Engineer: The target is bacterial large ribosomal subunit protein uL24: MMMKKENIKVPIKKGDTVEVIHGKDRGKRGKVLTVLRSDLKAVVEGINLVKKHTRATQENPQGGIITKESPMRISNLRLVCSRCNQLTKIKRSTVSDSEYRVRICKKCSEIIDKV

The starting nanobody, numbered sequentially, is: DVQLVESGGGVVQPGGSLRLSCVASGYTLRTAYNGWYRQAPGKEREKVAHILTISFIKYADSAKGRFTISRDESKNTVYLQMNSLRPEDTAAYYCRALVFANLRDYWGQGTLVTVSS

Computed backbone of the complex, before any changes:
Amino acid sequence: MMMKKENIKVPIKKGDTVEVIHGKDRGKRGKVLTVLRSDLKAVVEGINLVKKHTRATQENPQGGIITKESPMRISNLRLVCSRCNQLTKIKRSTVSDSEYRVRICKKCSEIIDKV
Amino acid sequence: DVQLVESGGGVVQPGGSLRLSCVASGYTLRTAYNGWYRQAPGKEREKVAHILTISFIKYADSAKGRFTISRDESKNTVYLQMNSLRPEDTAAYYCRALVFANLRDYWGQGTLVTVSS
Repeated sequence: MMMKKENIKVPIKKGDTVEVIHGKDRGKRGKVLTVLRSDLKAVVEGINLVKKHTRATQENPQGGIITKESPMRISNLRLVCSRCNQLTKIKRSTVSDSEYRVRICKKCSEIIDKV
Repeated sequence: DVQLVESGGGVVQPGGSLRLSCVASGYTLRTAYNGWYRQAPGKEREKVAHILTISFIKYADSAKGRFTISRDESKNTVYLQMNSLRPEDTAAYYCRALVFANLRDYWGQGTLVTVSS
């Protein structure tokens, strides 16, 4: 029996700060620009940069090289808590009497989400 | 151990003011959901106000515009400033904390507020 996709929650959101824990950019931090939930990947500012060659035009006859962030696996990323500035995992809780579900830092127990 | 100790209750005339204090120990206020609840005789306990962060505060309709919840992290204390009190505000007032480290609810013993002539 296949579980629903919503039972496998992605721990990071757009705007979070993350650190790369595996691969060529290990130890670098960046802001999450977008999350590709179906692929379990994220685009992180300044991380996993790739070069693309652009076509030559009359305005730029040599063309150009564009450096752009490429999606990378979320499993290679760790959340950096905005409160305690440590690498952390989250737990989630529904605040009583509220429809809000919040992300809580496992290290400092503070709410990570902007409220 | 988590403890919550309320104070500041008493007898006051209609239109008067009281400030309730809830001194917390065993956790820091930023790591919990804190709130004030009340229970009038013969009624169910009801939420008056809660504070999650300094930018996330919610009031019951009956409290809006008259009551202000706040906290002082240096004293580890949650406050309820109650203005323009009415007889229907007569109740036992309870401090509540949902502590994020263990996801448990904690309640104080309560402080009695009586609004009468």

Analyst: Every structure and binding change here is a computed prediction, not an observation.

Engineer: The first mutant changes the binder's arginine 96 to glutamine and phenylalanine 100 to serine, both in CDR3. What happens?

Analyst: Arg96 has no stable contact, while Phe100 packs against the target's Ile104, Ser109 and Ile111 and makes a backbone hydrogen bond to Lys91. The modelled interaction gets weaker, with no reliable pose. Serine probably cannot cover that largely nonpolar patch, though either edit could contribute.

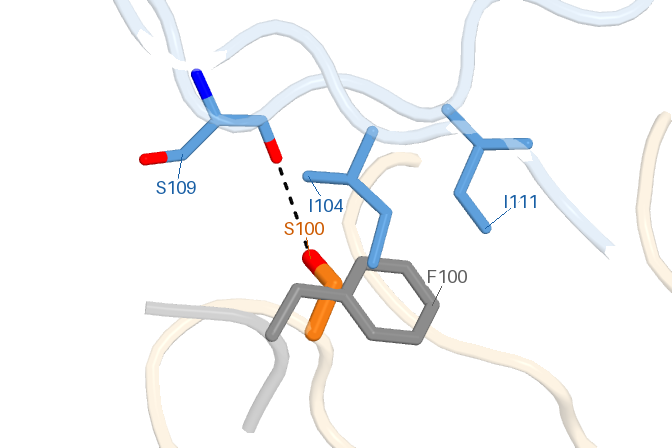
Phenylalanine 100 to serine near target Ile104, Ser109 and Ile111, with old side chains gray, new ones orange and target residues blue. Only one of the repeated predictions is pictured each time, with dashes for its possible hydrogen bonds; a bond that most other predictions lack is treated as absent in the text.

Engineer: What about phenylalanine 100 to isoleucine alone, against the same patch?

Analyst: It is predicted to bind worse, and its placement is uncertain. Hydrophobicity alone seems insufficient; the ring's size and flat shape may matter.

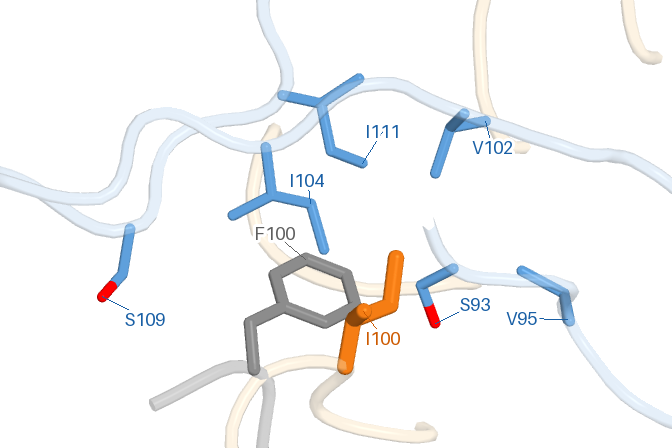
Phenylalanine 100 to isoleucine near target Ile104, Ser109 and Ile111.

Engineer: And arginine 30 to lysine in CDR1, with phenylalanine 56 to tryptophan in CDR2?

Analyst: Arg30 forms a salt bridge with target Glu110, and Phe56 rests on target Tyr100 and Val115. The pair is predicted to be neutral. Lys30 touches Glu110 without the bridge, while Trp56 also reaches Val102, so a loss and a gain may cancel.

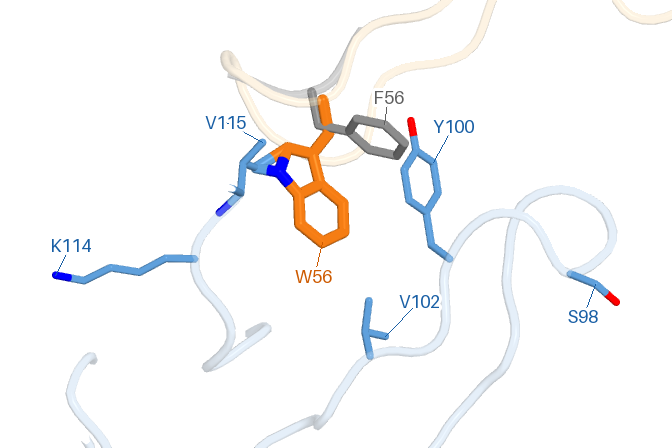
Phenylalanine 56 to tryptophan near target Tyr100, Val102 and Val115.

Engineer: How does leucine 98 to serine fare with phenylalanine 100 to leucine?

Analyst: Leu98, in CDR3, has no lasting contact, whereas Phe100 covers the target's Ile104 and Ile111. Predicted affinity decreases, and no convincing pose emerges. Leucine may be a poor substitute for the ring, but Ser98 confounds the comparison.

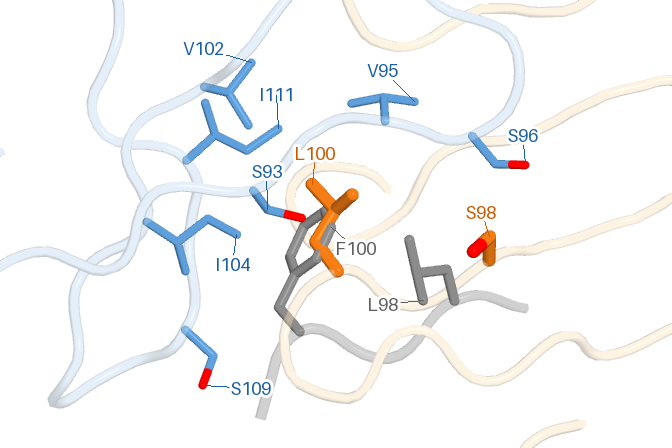
Leucine 98 to serine and phenylalanine 100 to leucine near target Val95, Ile104 and Ile111.

Engineer: At those same sites, what about leucine 98 to lysine and phenylalanine 100 to valine?

Analyst: That is predicted to be deleterious, with the binding geometry unresolved. Valine plausibly underfills the space Phe100 occupies; lysine's share is unknown.

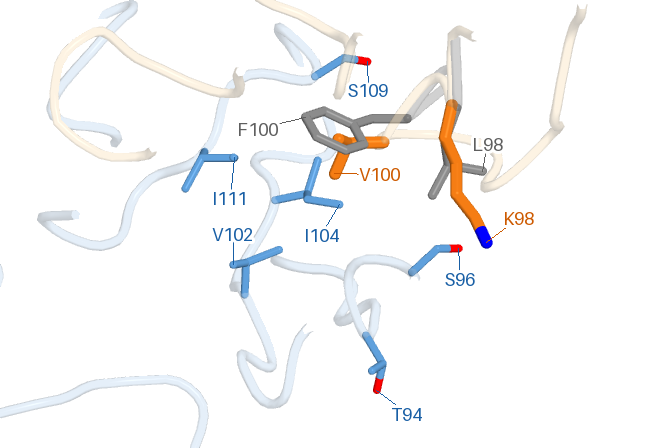
Leucine 98 to lysine and phenylalanine 100 to valine, overlaid on the earlier pose near target Ser96, Ile104 and Ile111.

Engineer: Suppose phenylalanine 100 to valine comes with arginine 30 to asparagine, at the salt bridge to target Glu110.

Analyst: This mutant is predicted to bind worse and has no dependable pose. It gives up both a positive charge and an aromatic ring, and either could matter.

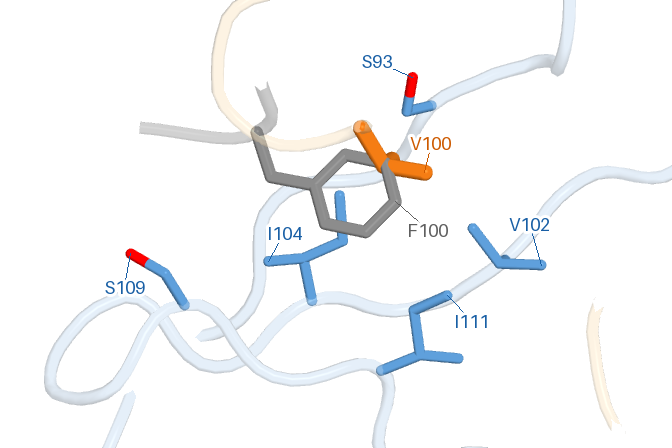
Phenylalanine 100 to valine near target Ile104, Ser109 and Ile111.

Engineer: Next is threonine 31 to asparagine in CDR1, plus phenylalanine 56 to glutamine.

Analyst: Thr31 lies against target Ser109, and Phe56 against Tyr100 and Val115. The modelled interaction weakens, leaving the pose in doubt. Both replacements are more polar and may pack less well.

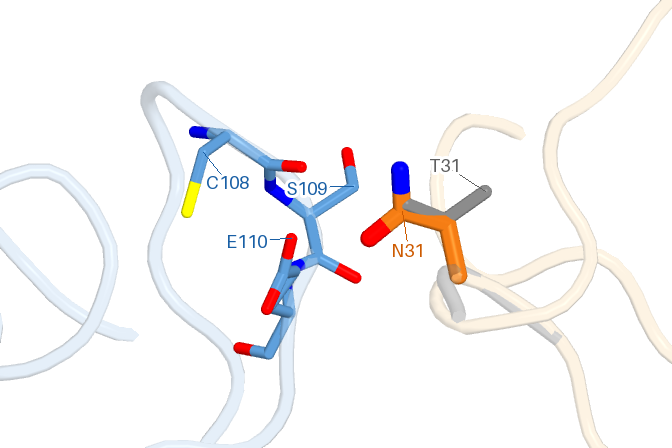
Threonine 31 to asparagine, overlaid on the earlier pose near target Cys108, Ser109 and Glu110.

Engineer: And threonine 31 to asparagine with serine 55 to proline?

Analyst: Thr31 has its Ser109 contact, while Ser55, in CDR2, only grazes target Val115. Predicted affinity falls, again without a trustworthy pose. Asn31 is the shared suspect, although proline could also distort CDR2.

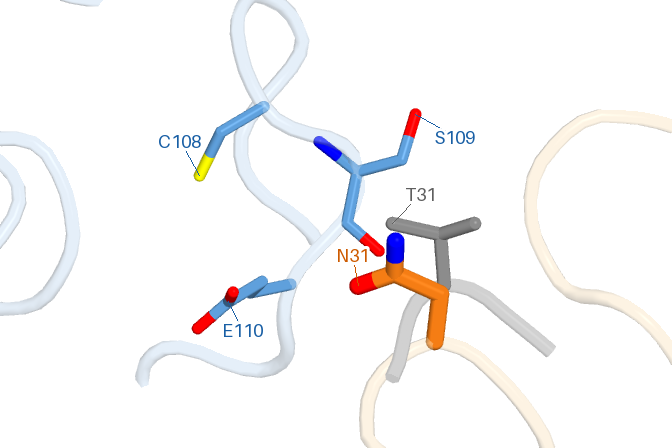
Threonine 31 to asparagine near target Cys108, Ser109 and Glu110.

Engineer: What does alanine 101 to serine do in CDR3?

Analyst: Ala101 hydrogen-bonds through its backbone to target Lys91. The edit is predicted to be neutral, so the starting design remains the baseline. Ser101 keeps the bond, which needs no particular side chain.

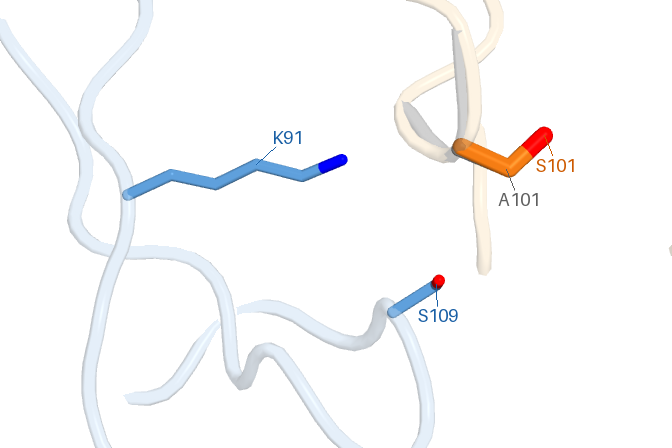
Alanine 101 to serine near target Lys91 and Ser109.

Engineer: And tyrosine 33 to phenylalanine in CDR1?

Analyst: Tyr33 packs against target Val95. The modelled interaction gets stronger, and this becomes the baseline. Phe33 keeps Val95 and adds Ser96. Removing the hydroxyl may let the ring settle without burying an unpaired polar group.

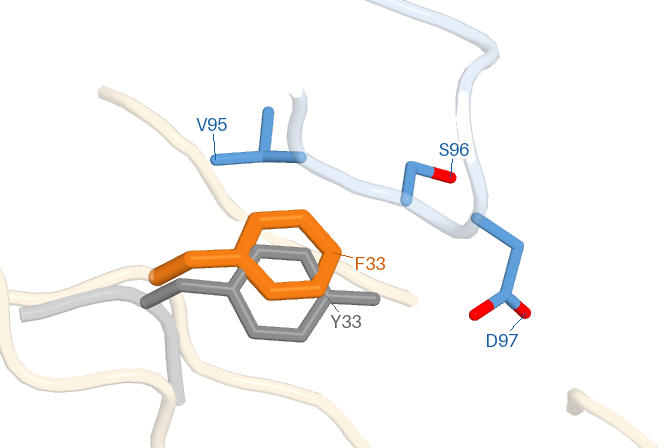
Tyrosine 33 to phenylalanine near target Val95, Ser96 and Asp97.

Engineer: On that baseline, what about asparagine 34 to histidine and phenylalanine 56 to alanine?

Analyst: Asn34, in CDR1, has no consistent contact; Phe56 meets target Tyr100 and Val115. The mutant is predicted to bind better, and both edits carry forward. His34 makes no steady contact either, and Ala56 retains both partners. The binder's His50 gains a hydrogen bond to Tyr100, and its Leu52 reaches Val115. A smaller residue may let CDR2 sit closer, but His34 could act indirectly.

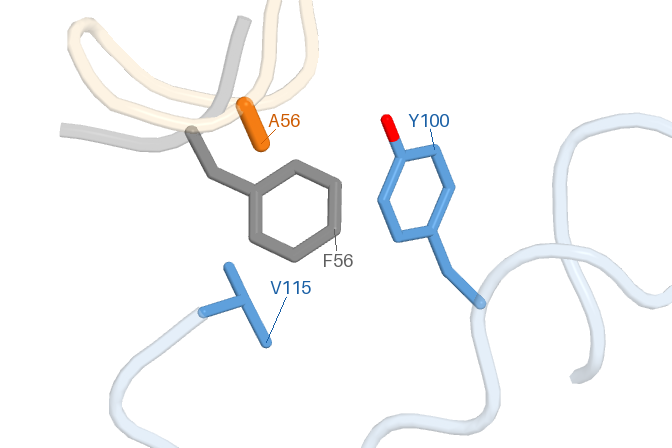
Phenylalanine 56 to alanine near target Tyr100 and Val115.

Engineer: Now leucine 98 to phenylalanine and leucine 103 to aspartate, both in CDR3?

Analyst: In this baseline Leu98 packs on target Val95, and Leu103 skims Ser93 and Ile104. Predicted affinity increases, so both join the baseline. Phe98 stays on Val95, while Asp103 forms a salt bridge with Lys91 and a hydrogen bond to Ser93. The framework's Tyr37 and Lys47 also gain hydrogen bonds to target Asp97, as contacts with Ser96 shift away. Aspartate appears to suit its polar neighbours, though neither edit is isolated.

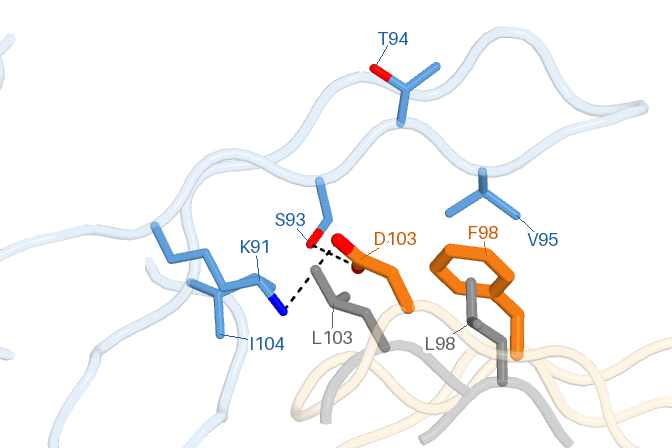
Leucine 98 to phenylalanine and leucine 103 to aspartate near target Lys91, Ser93 and Val95.

Engineer: What follows from arginine 30 to phenylalanine with threonine 31 to asparagine?

Analyst: Arg30 pairs with target Glu110, despite lying near the positive Arg83, and Thr31 contacts Ser109. The modelled interaction gets much weaker. Phe30 still touches Glu110 but cannot form a salt bridge. Asn31 keeps Ser109 and adds a hydrogen bond to the Cys108 backbone. The lost charge is a plausible cause, yet Asn31 also appears in two earlier weakened mutants.

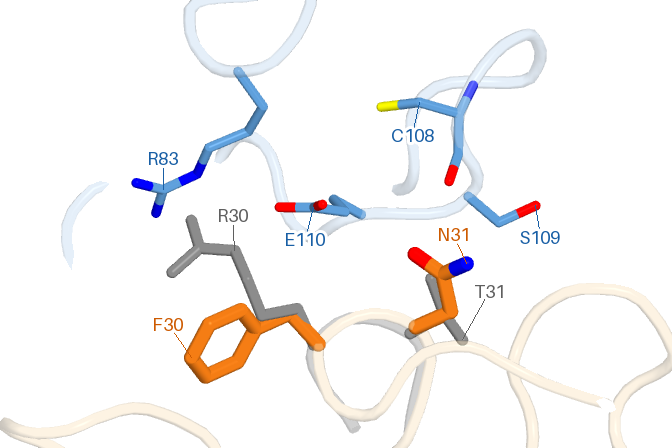
Arginine 30 to phenylalanine and threonine 31 to asparagine near target Arg83, Ser109 and Glu110.

Engineer: And threonine 31 to isoleucine with alanine 56 to glutamate?

Analyst: Thr31 sits on target Ser109, and Ala56 now on Val115 alone. These are predicted to be deleterious together. Ile31 adds Glu110 and Glu56 hydrogen-bonds to Tyr100, while binder Lys47 loses its bond to the Asp97 backbone and binder Arg96 gains a salt bridge to that residue. The contacts don't clearly explain the decline.

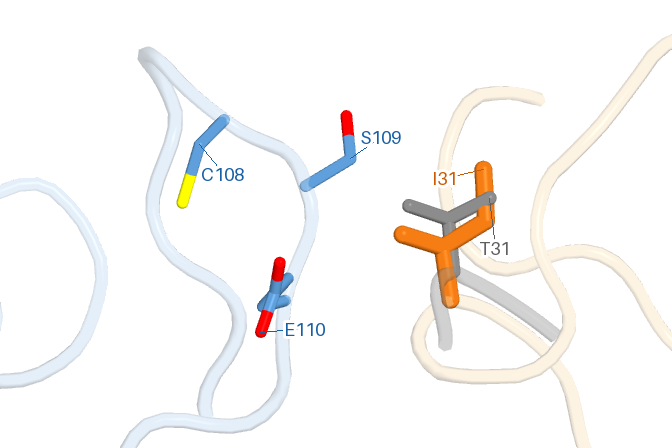
Threonine 31 to isoleucine near target Cys108, Ser109 and Glu110.

Engineer: How about serine 55 to tyrosine?

Analyst: Ser55 now hydrogen-bonds to the backbone of target Val115. Predicted affinity is essentially unchanged, and the baseline stays. Tyr55 only brushes Val115, and Ala56 loses its packing there, suggesting that these peripheral contacts contribute little.

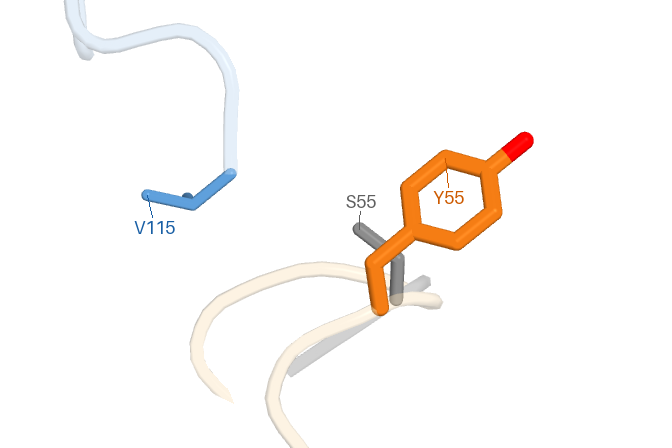
Serine 55 to tyrosine near target Val115.

Engineer: Next, histidine 50 to leucine in CDR2, with aspartate 103 to alanine?

Analyst: His50 packs against and hydrogen-bonds to target Tyr100; Asp103 engages Lys91 and Ser93. The mutant is predicted to bind far worse. Leu50 scarcely reaches Asp97 and Ser98, and Ala103 hardly meets Lys91. Binder Phe33 also leaves Tyr100, although Lys58 picks it up. Losing polar anchors at two sites probably explains the drop.

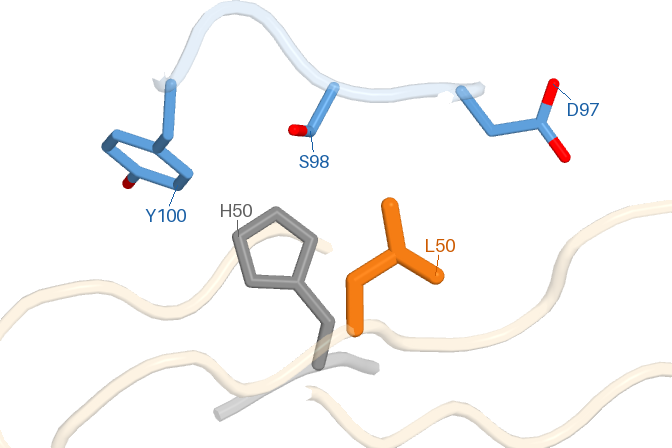
Histidine 50 to leucine near target Asp97, Ser98 and Tyr100.

Engineer: What if those same anchors change by histidine 50 to arginine and aspartate 103 to serine?

Analyst: Predicted affinity decreases sharply. Arg50 turns to target Glu99 for a salt bridge and bonds to the Asp97 backbone, while Ser103 hydrogen-bonds to Lys91. These new polar contacts apparently cannot replace the Tyr100 contact and the Lys91 salt bridge, whose separate contributions remain unknown.

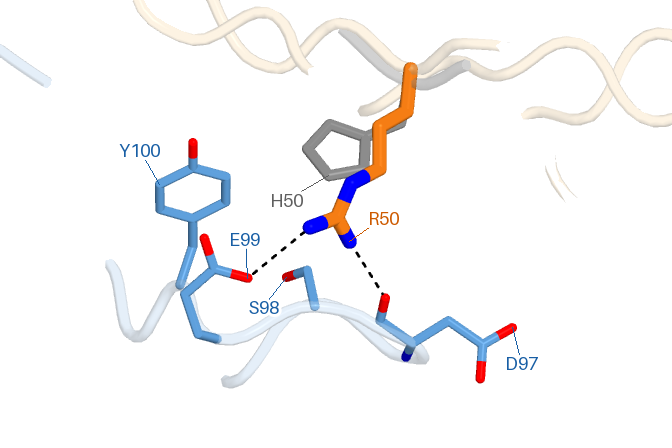
Histidine 50 to arginine near target Asp97, Glu99 and Tyr100.

Engineer: And phenylalanine 98 to asparagine with asparagine 102 to isoleucine?

Analyst: Phe98 covers target Val95, and Asn102 lightly touches Lys91. The modelled interaction gets weaker. Asn98 makes only a glancing contact with Val95, Ile102 has no stable partner, and Asp103 loses both Lys91 and Ser93. The edits may shift CDR3, disrupting an unedited neighbour.

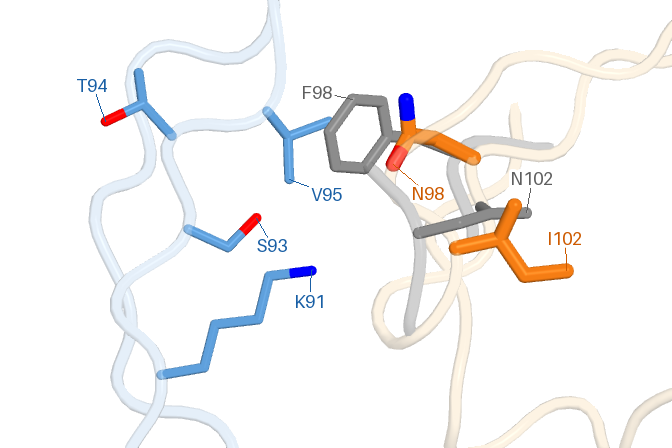
Phenylalanine 98 to asparagine and asparagine 102 to isoleucine near target Lys91, Ser93 and Val95.

Engineer: What about alanine 101 to glutamate, where the backbone bonds to target Lys91?

Analyst: It is predicted to be neutral and is not kept. Glu101 loses that bond and only skirts Lys91 and Ser109. No salt bridge forms, perhaps because Asp103 already pairs with the lysine.

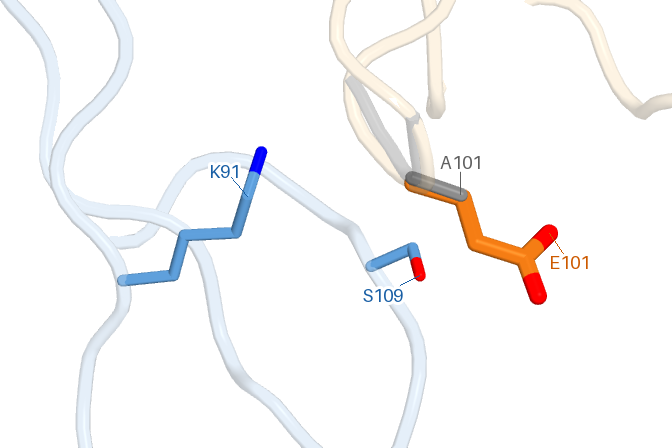
Alanine 101 to glutamate near target Lys91 and Ser109.

Engineer: Which design is best overall?

Analyst: The one carrying tyrosine 33 to phenylalanine, asparagine 34 to histidine, phenylalanine 56 to alanine, leucine 98 to phenylalanine and leucine 103 to aspartate. It is predicted to bind far better than the start, with moderate confidence in its interface: DVQLVESGGGVVQPGGSLRLSCVASGYTLRTAFHGWYRQAPGKEREKVAHILTISAIKYADSAKGRFTISRDESKNTVYLQMNSLRPEDTAAYYCRAFVFANDRDYWGQGTLVTVSS

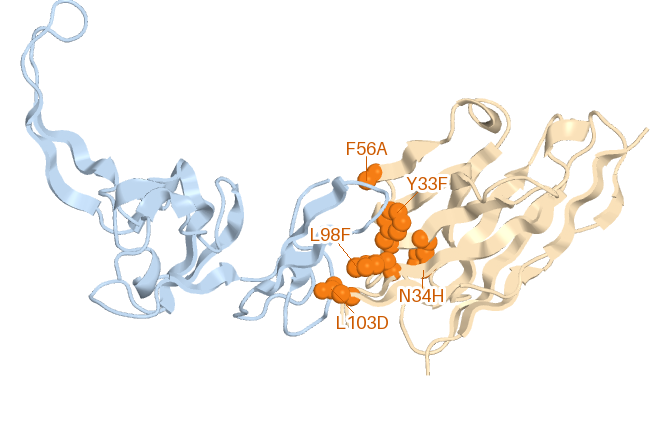
The final complex, with the target pale blue, the binder pale orange and side chains that differ from the start as orange spheres.

Engineer: So what does this target want from a binder?

Analyst: The predictions favor phenylalanine at binder position 100 against the target's Ile104 and Ile111, and at 33 and 98 around Val95. Around that core, they favor matched polar partners: Asp103 for target Lys91 and Ser93, His50 for Tyr100, Arg30 for Glu110, and framework Tyr37 and Lys47 for Asp97. They also favor keeping Thr31, and alanine at 56 together with His34. Positions 55 and 101 tolerate some change, without predicted gain.

They argue against smaller, nonaromatic residues at 100, restoring the hydroxyl at 33, and replacing His50 and Asp103 together. Only the preferences for phenylalanine at 33 and 100 rest on single edits; the rest come from pairs or modelled contacts. Extra contacts alone do not guarantee a stronger predicted interaction.